Redesigning a three-helix minibinder against a reverse transcriptase-like protein

The target is a reverse transcriptase-like protein from Candidatus Lokiarchaeota archaeon, and the sequence used may be one domain of it. The binder is a 94-residue minibinder.

Target sequence: MFFLKKNLVKRQDTLNIYVDGASRSNPGPSSYAFIFILGESIIKEKSEYLGEMTNNQAEYEAIKHSLKEAEKETRWKIKLFSDSKLAVNQLNKQWRITKEHLSKLCDEIYSQIRKFDEVKIFHVPRDNEYIQRCDELCNRCLDDEGF

Starting design: MDAEELIEDLKEIMREIRRVMRKIKGGEEIPVREIYKAEKNANRVIDSSEALIEILKMEGKEEYEEIIRELERYAEEAKEMLEELERLHRELQQ

Structure prediction before any mutation:
Amino acid sequence: MFFLKKNLVKRQDTLNIYVDGASRSNPGPSSYAFIFILGESIIKEKSEYLGEMTNNQAEYEAIKHSLKEAEKETRWKIKLFSDSKLAVNQLNKQWRITKEHLSKLCDEIYSQIRKFDEVKIFHVPRDNEYIQRCDELCNRCLDDEGF
Amino acid sequence: MDAEELIEDLKEIMREIRRVMRKIKGGEEIPVREIYKAEKNANRVIDSSEALIEILKMEGKEEYEEIIRELERYAEEAKEMLEELERLHRELQQ
């Protein structure tokens, strides 16, 4: 005779991600940055030089790299924030994507999104505190590369 | 498609860039961070305007002709301002 004991199901916390891309010319030397926030704490920051691309490509690369890194932290829910209305509307399928290389980046992002329980992508204003920190990280990265 | 909100954002961004350019022309000392922000803003205008132009041209409606011309003007002006900002940026780096 077995007694079944129900375990309490504890929800994991949503991971908040802020991203930004930067370019010195269009196209030009580019970088990305992201910040992971769990609760009210920053648990990870990263920036990286991307080489030559457009600013919009760098914005997409920031999203892609952030989701790849987020896989190491959680499989649960993600809220991702970008100040690019263009990227947000395109990724949320509200606007068409006409550039083939952006369409490929979009497909890679969708593939990564499927690895989580839920990913929601939101627009935030350019003066958002965490977006400004990502911008500072991008600029430092480009300065360190000599651009 | 409803691009009105993005177009209004681009107008605001253009005004911000023009303000920085006027300070430079007036001989004001500009923090390098403001130059970086203006470069990023100009890049944003170029990318967003060109993307919207392509999307609106694919729809092919006559009602979009004036909007497309406005976006083309934004992209052209932003490219000119970006070139000047890049020149100043290189001068500051020696």
């Amino acid at each position: 005779m077995f007694f079944l004991k129900k375990n309490l199901v504890k929800r994991q916390d949503t991971l908040n991600i802020y991203v930004d891309g930067a370019s010195r010319s269009n196209p030009g030397p580019s970088s990305y940055a992201f910040i992971f926030i769990l609760g009210e704490s920053i648990i990870k920051e990263k920036s990286e030089y991307l080489g030559e691309m457009t600013n919009n490509q760098a914005e997409y690369e920031a999203i892609k790299h952030s989701l790849k890194e987020a896989e190491k932290e959680t499989r649960w829910k993600i809220k991702l924030f970008s100040d690019s209305k263009l990227a947000v509307n395109q990724l949320n399928k509200q606007w068409r994507i006409t550039k083939e290389h952006l369409s490929k980046l979009c497909d890679e992002i969708y593939s990564q999104i499927r690895k989580f329980d839920e990913v929601k992508i939101f627009h935030v204003p350019r003066d958002n505190e965490y977006i400004q920190r990502c911008d500072e990280l991008c600029n430092r990265c480009l300065d360190d590369e000599g651009f | 498609m409803d691009a009105e909100e993005l177009i209004e954002d681009l107008k605001e961004i253009m005004r911000e860039i023009r303000r920085v350019m006027r300070k430079i022309k007036g001989g004001e000392e500009i923090p390098v961070r403001e130059i970086y922000k203006a470069e990023k803003n100009a890049n944003r205008v170029i990318d967003s305007s060109e993307a919207l132009i392509e999307i609106l041209k694919m729809e092919g409606k006559e009602e979009y002709e004036e909007i497309i011309r406005e976006l083309e003007r934004y992209a052209e002006e932003a490219k000119e301002m970006l070139e000047e900002l890049e020149r100043l940026h290189r001068e500051l780096q020696q």

The binder was built from three helices, with the middle one doing most of the work. On that second helix, Asn43 and Asp47 met the target's Asn26, Asn55 and Asn56. Arg44 formed salt bridges with Glu59 and Asp83, and Lys40 did so with Asp20 and Asp135. Tyr36 reached Arg24, Asn139 and Asp143, while Glu54, Ile55 and Met58 covered the loop from Arg96 to Lys99. The first helix ran past Lys85, Trp95 and Arg126 of the target, using Leu6, Asp9, Ile13 and Glu16. The third helix closed the edge near Arg24 and Ser25 with Leu82, Glu86 and His89. Models generated the interfaces and a scoring model predicted the binding effects, so neither structures nor outcomes were measured. Each candidate below was compared with the parent, the best design up to that point.

1. The first candidate changed histidine 89 to glutamine. His89 sat on the third helix, its ring resting against the target's Arg24. Predicted affinity decreased, and the parent was kept. Gln89 only grazed Arg24 and Phe147, and some contacts on the second helix, away from the change, also disappeared, including the one between Ile46 and Asn26. Glutamine is polar but has no ring, so it was probably a poorer partner for the flat face of an arginine.

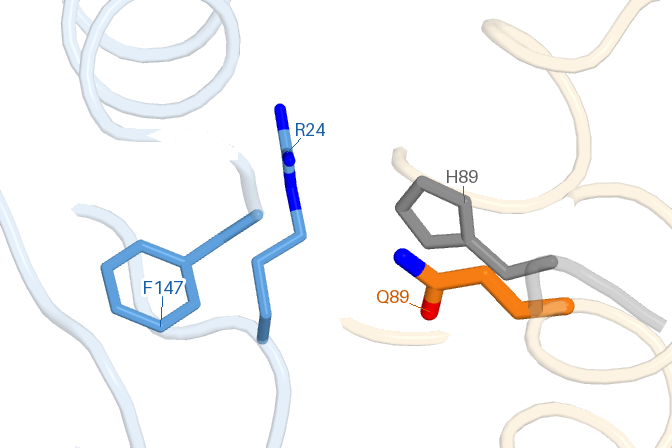
Close-up of histidine 89 to glutamine, with the old side chain in gray, the new one in orange and the target's Arg24 and Phe147 in blue. Here and below, any dashes link polar atoms that lie close in one sampled model; some don't hold up in repeat predictions, and the text doesn't count them.

2. Two changes on the first helix came next: leucine 6 to methionine and glutamate 16 to glutamine. Leu6 lay against the target's Trp95, and Glu16 held a salt bridge with Arg126. This pair also decreased predicted affinity, and the parent stayed in place. Met6 kept Trp95 and added Lys85, but Gln16 lost touch with the target. A neutral glutamine cannot form a salt bridge with an arginine, which may account for the drop, though the two changes were never separated.

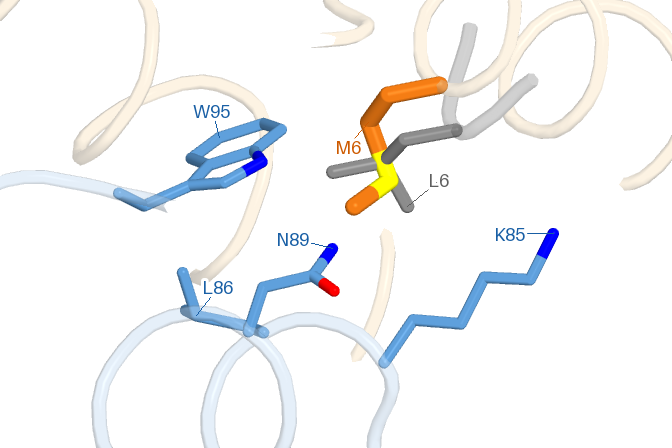
Close-up of leucine 6 to methionine, with the target's Lys85, Leu86, Asn89 and Trp95.

3. On the second helix, glutamate 39 was changed to methionine. Glu39 was close to the target's Arg24 but made only glancing contact with it. Predicted affinity increased, and this candidate became the new parent. Met39 settled against Arg24, although His89 lost its own contact with that arginine. The opposite charges of glutamate and arginine had evidently not been enough to draw the two together. Methionine's long, flexible, nonpolar chain probably made better use of the carbon-rich part of the arginine.

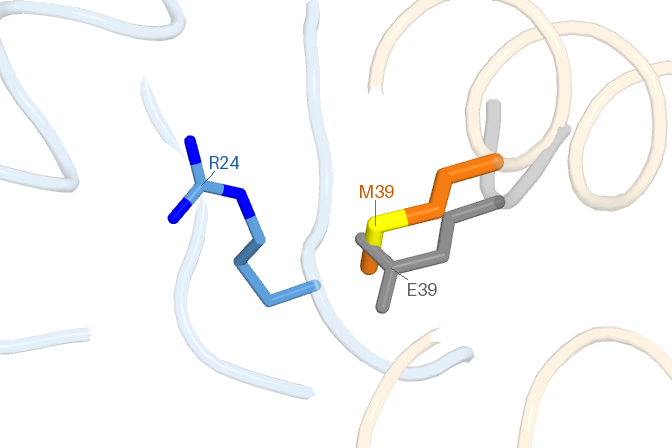
Close-up of glutamate 39 to methionine, with the target's Arg24.

4. Working from the Met39 parent, this candidate combined aspartate 47 to asparagine with histidine 89 to phenylalanine. Asp47 hydrogen-bonded to the target's Asn26 and Asn55 and to the backbone of Asn56, while His89 hydrogen-bonded to Asp143. Predicted affinity fell, and the parent was retained. Asn47 kept most of its predecessor's hydrogen bonding. Phe89 moved onto Phe147 and gave up the bond to Asp143, which a phenylalanine side chain has no polar group to replace. That loss is a plausible cause, but the pair was tested only together.

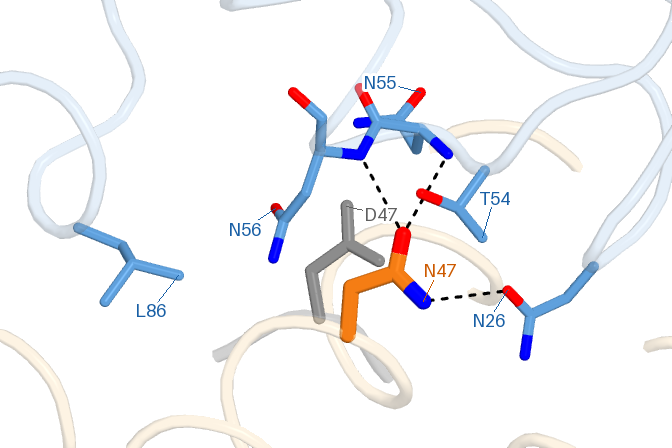
Close-up of aspartate 47 to asparagine, with the target's Asn26, Thr54, Asn55, Asn56 and Leu86.

5. Arginine 44 was changed to lysine. In the parent, Arg44 bridged the target's Glu59 and Asp83, bonded to the backbone of Asp83 and lay along Ser84. Predicted affinity was about the same, so the change was not carried forward. Lys44 kept only the hydrogen bond to the Asp83 backbone. The likely reason for so small an effect is that lysine preserved the positive charge in an acidic neighborhood, even without close salt bridges.

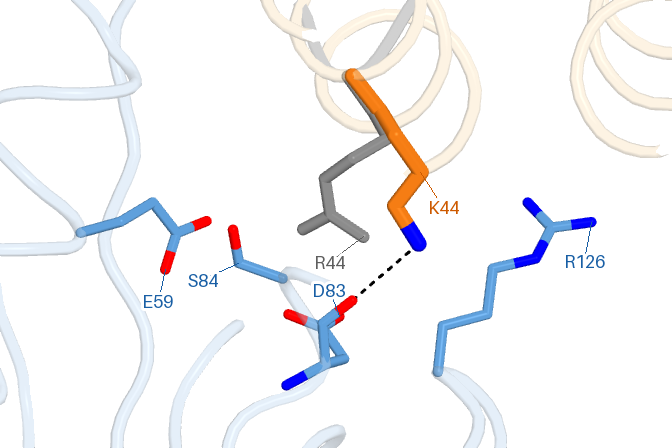
Close-up of arginine 44 to lysine, with the target's Glu59, Asp83, Ser84 and Arg126.

6. Further along the same helix, glutamate 54 was shortened to aspartate. Glu54 hydrogen-bonded to the target's Thr98 and formed a salt bridge with Lys99. The change left predicted affinity essentially where it was, and the parent stood. Asp54 kept both interactions and sat more closely against Thr98. The two residues carry the same charge and differ by one carbon in length, so a near-even result is unsurprising.

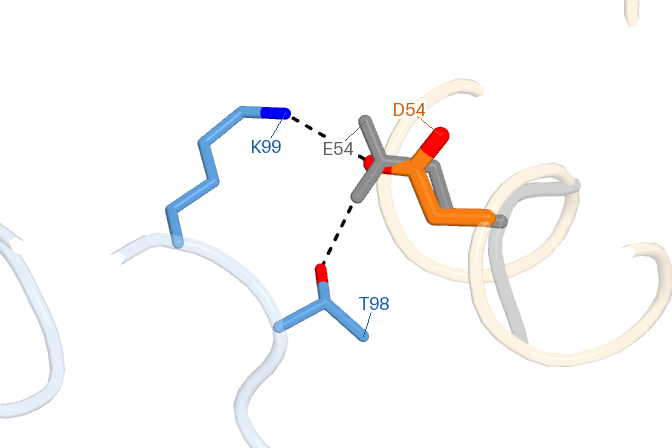
Close-up of glutamate 54 to aspartate, with the target's Thr98 and Lys99.

7. Alanine 51 to threonine and leucine 52 to phenylalanine were made together. Ala51 rested on the target's Leu86, and Leu52 just reached Trp95. There was no real shift in predicted affinity, and the parent was kept. Thr51 held on to Leu86 and Phe52 gained a firm contact with Trp95, but Leu6 let go of that same tryptophan and Ile13 came away from Arg126. The new aromatic contact may simply have replaced older ones.

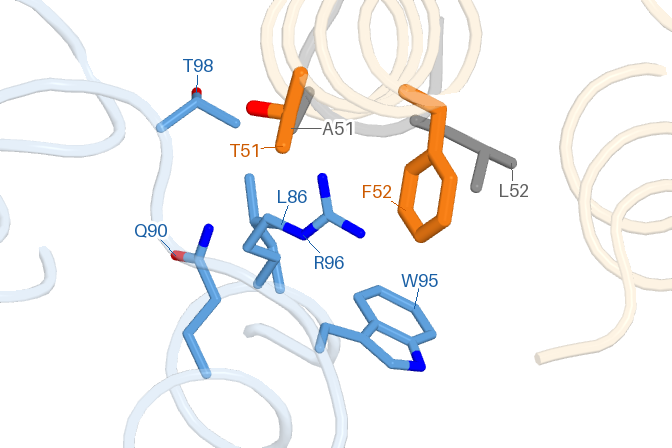
Close-up of alanine 51 to threonine and leucine 52 to phenylalanine, with the target's Leu86, Gln90, Trp95, Arg96 and Thr98.

8. This candidate joined isoleucine 13 to arginine, on the first helix, with leucine 82 to proline, on the third. Ile13 lay against the target's Arg126, and Leu82 against Ser25. Predicted affinity again came out about level, so the parent remained. Arg13 still touched Arg126 despite the matching positive charges, while Pro82 lost its hold on the target. Both effects would suggest a penalty, and the contacts do not explain why none was predicted.

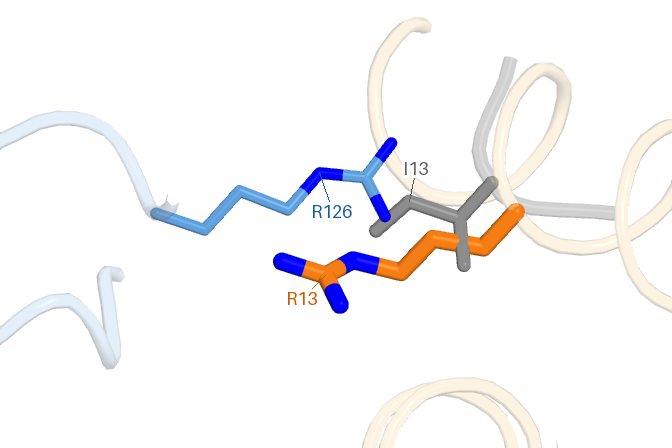
Close-up of isoleucine 13 to arginine, with the target's Arg126.

9. Arginine 33, near the start of the second helix, was changed to tyrosine. In this parent, Arg33 made no lasting contact with the target. Predicted affinity barely moved, and the change was dropped. Tyr33 found no partner on the target either, which fits the flat result: one unengaged side chain had replaced another.

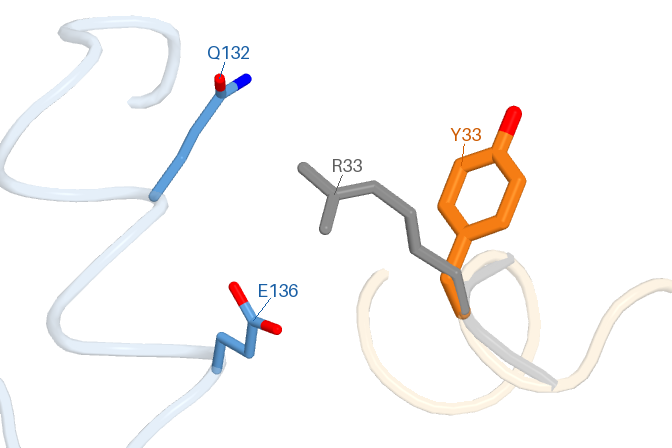
Close-up of arginine 33 to tyrosine, with the target's Gln132 and Glu136.

10. Asparagine 43 to alanine was paired with a second use of aspartate 47 to asparagine. Asn43 hydrogen-bonded to the target's Asn26 and to the backbone of Ser23, and Asp47 bonded to Asn26, Asn55 and the backbone of Asn56. Predicted affinity increased, and the double change became the new parent. Ala43 still rested on Asn26 and Asn55, and Asn47 bonded to Asn26 and to the backbones of Asn55 and Asn56. Nearby, Arg33 now formed a salt bridge with Asp143, while Tyr36 lost its bond to that residue. One possible reason is that the smaller, nonpolar alanine kept the packing without having to bury a polar group. The gain still belongs to the pair, since neither change was tried alone.

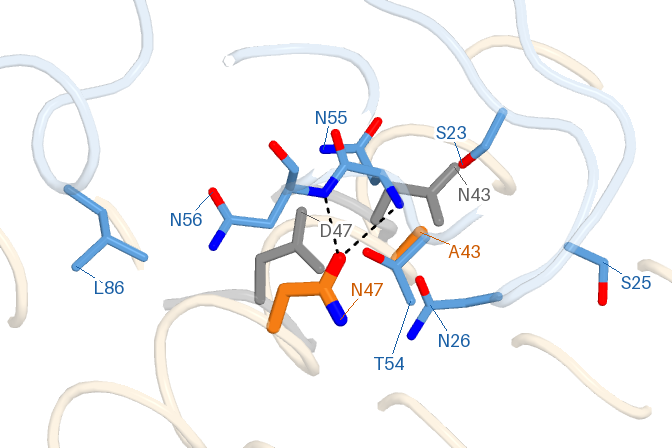
Close-up of aspartate 47 to asparagine and asparagine 43 to alanine, with the target's Ser23, Ser25, Asn26, Thr54, Asn55, Asn56 and Leu86.

11. With Met39, Ala43 and Asn47 now in the parent, methionine 58 was changed to leucine. Met58, late in the second helix, lay against the target's Arg96. Predicted affinity held steady, and the parent was unchanged. Leu58 made only light contact with Arg96 and Thr98. Both side chains are nonpolar and similar in size, which may be why the looser fit cost so little.

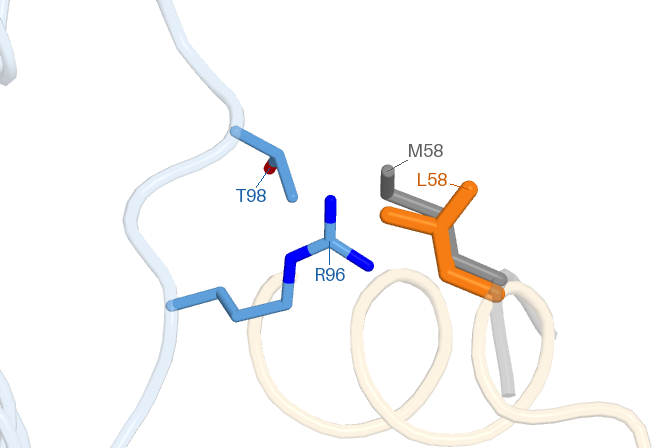
Close-up of methionine 58 to leucine, with the target's Arg96 and Thr98.

12. On the third helix, leucine 82 to methionine was combined with histidine 89 to glutamine. Leu82 sat on the target's Ser25, and His89 by now only skimmed Phe147. The pair made no clear difference to predicted affinity, and it was not adopted. Met82 stayed on Ser25, and Gln89 brushed Arg24. With one nonpolar chain standing in for another and little contact at position 89 to lose, a neutral result seems reasonable.

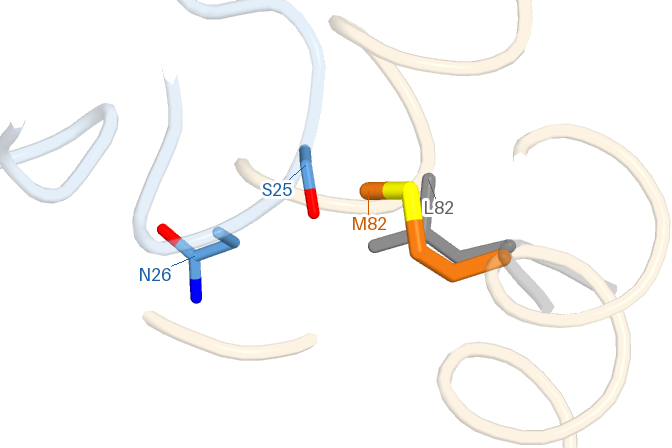
Close-up of leucine 82 to methionine, with the target's Ser25 and Asn26.

13. Glutamate 12, on the first helix, was changed to arginine. Glu12 lay at the fringe of the interface, only just within reach of the target's Arg126. Predicted affinity was much the same, and the parent was kept. Arg12 had the same marginal contact. Reversing the charge beside an arginine might have been expected to hurt, but the side chain was probably too loosely engaged for that to matter.

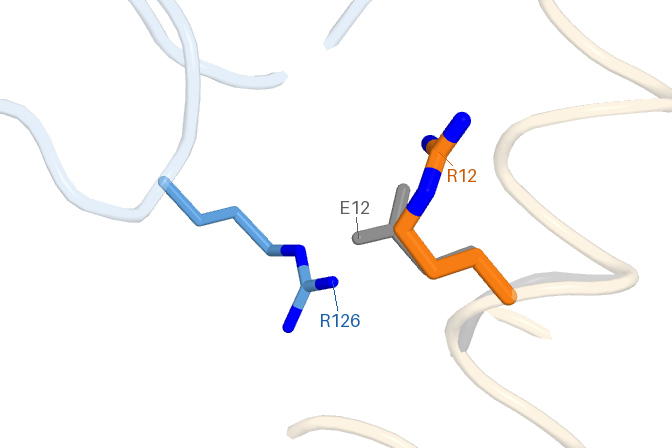
Close-up of glutamate 12 to arginine, with the target's Arg126.

14. Two basic residues of the second helix were altered together: arginine 33 to glutamate and arginine 44 to lysine. In the current parent, Arg33 formed salt bridges with the target's Glu136 and Asp143, and Arg44 did the same with Glu59 and Asp83. Predicted affinity decreased, and the parent stood. Glu33 lost its contacts with the target, while Lys44 kept Asp83 but not Glu59. Placing a negative charge at 33, opposite acidic residues, is the likelier problem, since lysine 44 alone had been neutral in an earlier parent. The pair itself was not separated.

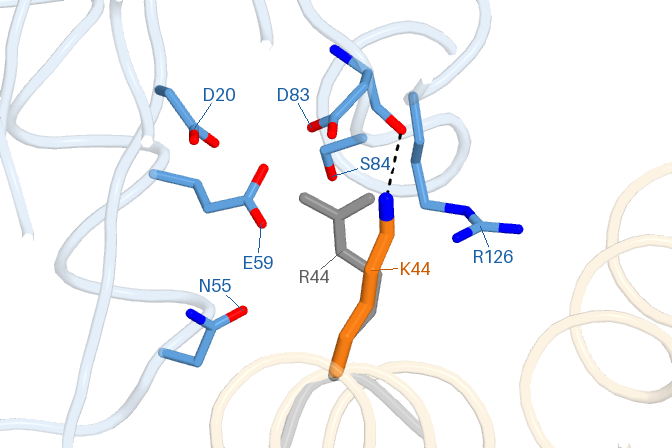
Close-up of arginine 44 to lysine, with the target's Asp20, Asn55, Glu59, Asp83, Ser84 and Arg126.

15. Leucine 82 was then changed to phenylalanine. As before, Leu82 sat against the target's Ser25. Predicted affinity decreased sharply, and the parent was retained. Phe82 actually touched more of the target, covering both Ser25 and Asn26. In exchange, Met39 lost Arg24, Glu86 no longer lay against Ser25, and Asn47 lost its bond to the Asn56 backbone. The bulkier ring probably crowded its surroundings and disturbed contacts that mattered more.

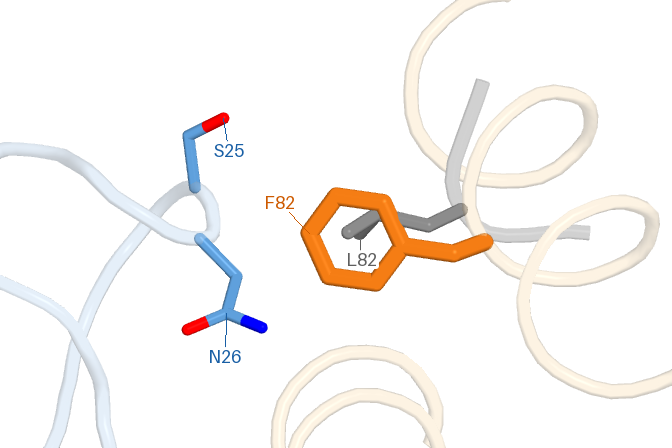
Close-up of leucine 82 to phenylalanine, with the target's Ser25 and Asn26.

16. This candidate changed glutamate 12 to tyrosine and returned methionine 39 to glutamate. Glu12 was still marginal near the target's Arg126, whereas Met39 lay on Arg24. Predicted affinity decreased, and the parent was kept. Tyr12 gained nothing firm, and Glu39 made only passing contact with Ser23, Arg24 and Ser25. Loss of the nonpolar contact with Arg24 is the natural suspect, in keeping with the earlier gain from methionine, although tyrosine 12 could have contributed.

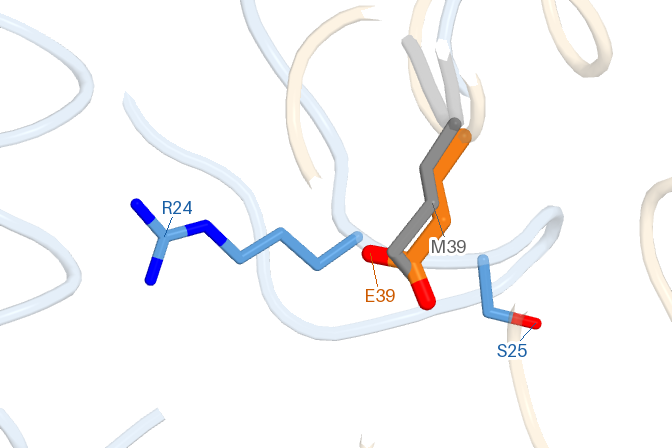
Close-up of methionine 39 to glutamate, with the target's Arg24 and Ser25.

17. Arginine 44 to asparagine was joined with glutamate 86 to tyrosine. Arg44 bridged the target's Glu59 and Asp83, and Glu86 hydrogen-bonded to Ser25. Predicted affinity decreased by a large margin, so the parent remained. Asn44 lost both acidic partners and merely grazed Asn55. Tyr86 spread over Arg24 and Ser25 but gave up its hydrogen bond, and Arg33 lost its bridge to Asp143. Asparagine is short and uncharged, so it could not replace arginine among acidic residues. That probably explains much of the fall, though tyrosine 86 may share the blame.

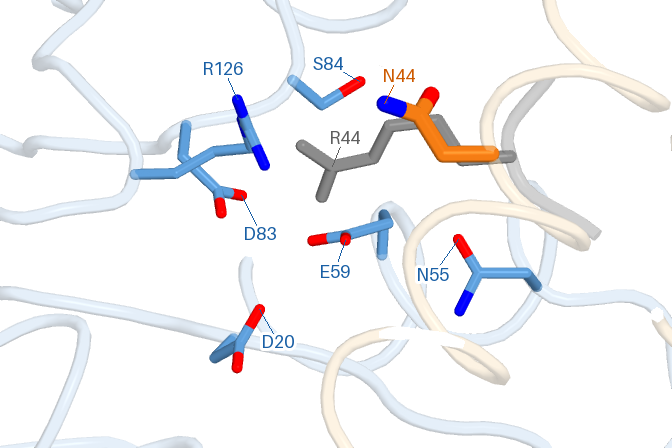
Close-up of arginine 44 to asparagine, with the target's Asp20, Asn55, Glu59, Asp83, Ser84 and Arg126.

18. Lastly, alanine 3 was changed to isoleucine near the start of the first helix. Ala3 came only lightly within reach of the target's Trp95. Predicted affinity showed no meaningful change, and the parent was kept. Ile3 touched Trp95 just as lightly, so the added nonpolar bulk apparently found little surface to cover.

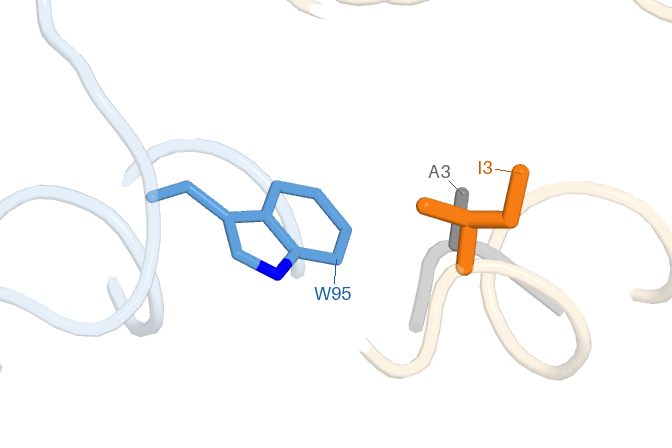
Close-up of alanine 3 to isoleucine, with the target's Trp95.

The best design overall was therefore the tenth candidate, which carries methionine 39, alanine 43 and asparagine 47. Its predicted affinity is higher than that of the starting design.

Final design: MDAEELIEDLKEIMREIRRVMRKIKGGEEIPVREIYKAMKNAARVINSSEALIEILKMEGKEEYEEIIRELERYAEEAKEMLEELERLHRELQQ

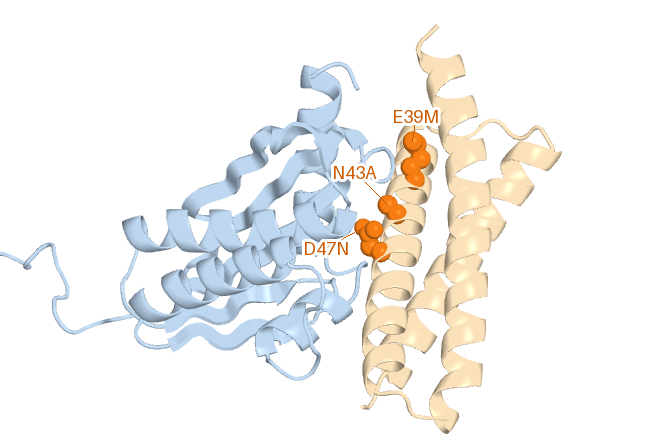
The whole final complex, with the target in pale blue, the binder in pale orange and the side chains that differ from the start shown as orange spheres.

The predictions favor a binder whose second helix carries the interface. At position 39, they favor a flexible nonpolar side chain lying on the target's Arg24: methionine raised predicted affinity, and a return to glutamate, made alongside another change, lowered it. At 44, they favor a positive charge facing Glu59 and Asp83. Lysine matched arginine when tried alone, whereas asparagine appeared in one of the two steepest declines. Position 33 tolerated tyrosine while it was unengaged, but once arginine there had reached Glu136 and Asp143, a switch to glutamate was part of a losing pair.

Small alanine at 43 and neutral, hydrogen-bonding asparagine at 47 suit the target's Asn26, Asn55 and Asn56 as a combination. Asparagine 47 also appeared in a losing pair, so its own value remains unsettled. At 54, either acidic residue serves Thr98 and Lys99, and at 58 either methionine or leucine is acceptable near Arg96.

On the third helix, position 82 calls for restraint. Methionine and even proline were tolerated in pairs, but phenylalanine was strongly disfavored. Histidine 89 seemed to matter when it touched Arg24 or Asp143, and much less once it had drifted away. On the first helix, keeping glutamate 16 opposite Arg126 looks prudent, though its loss was tested only alongside a change at Leu6. Positions 3 and 12 touch the target too lightly to offer much. Above all, the predictions advise against removing positive charge that faces the acidic patch, and against adding bulk where it may dislodge neighboring contacts.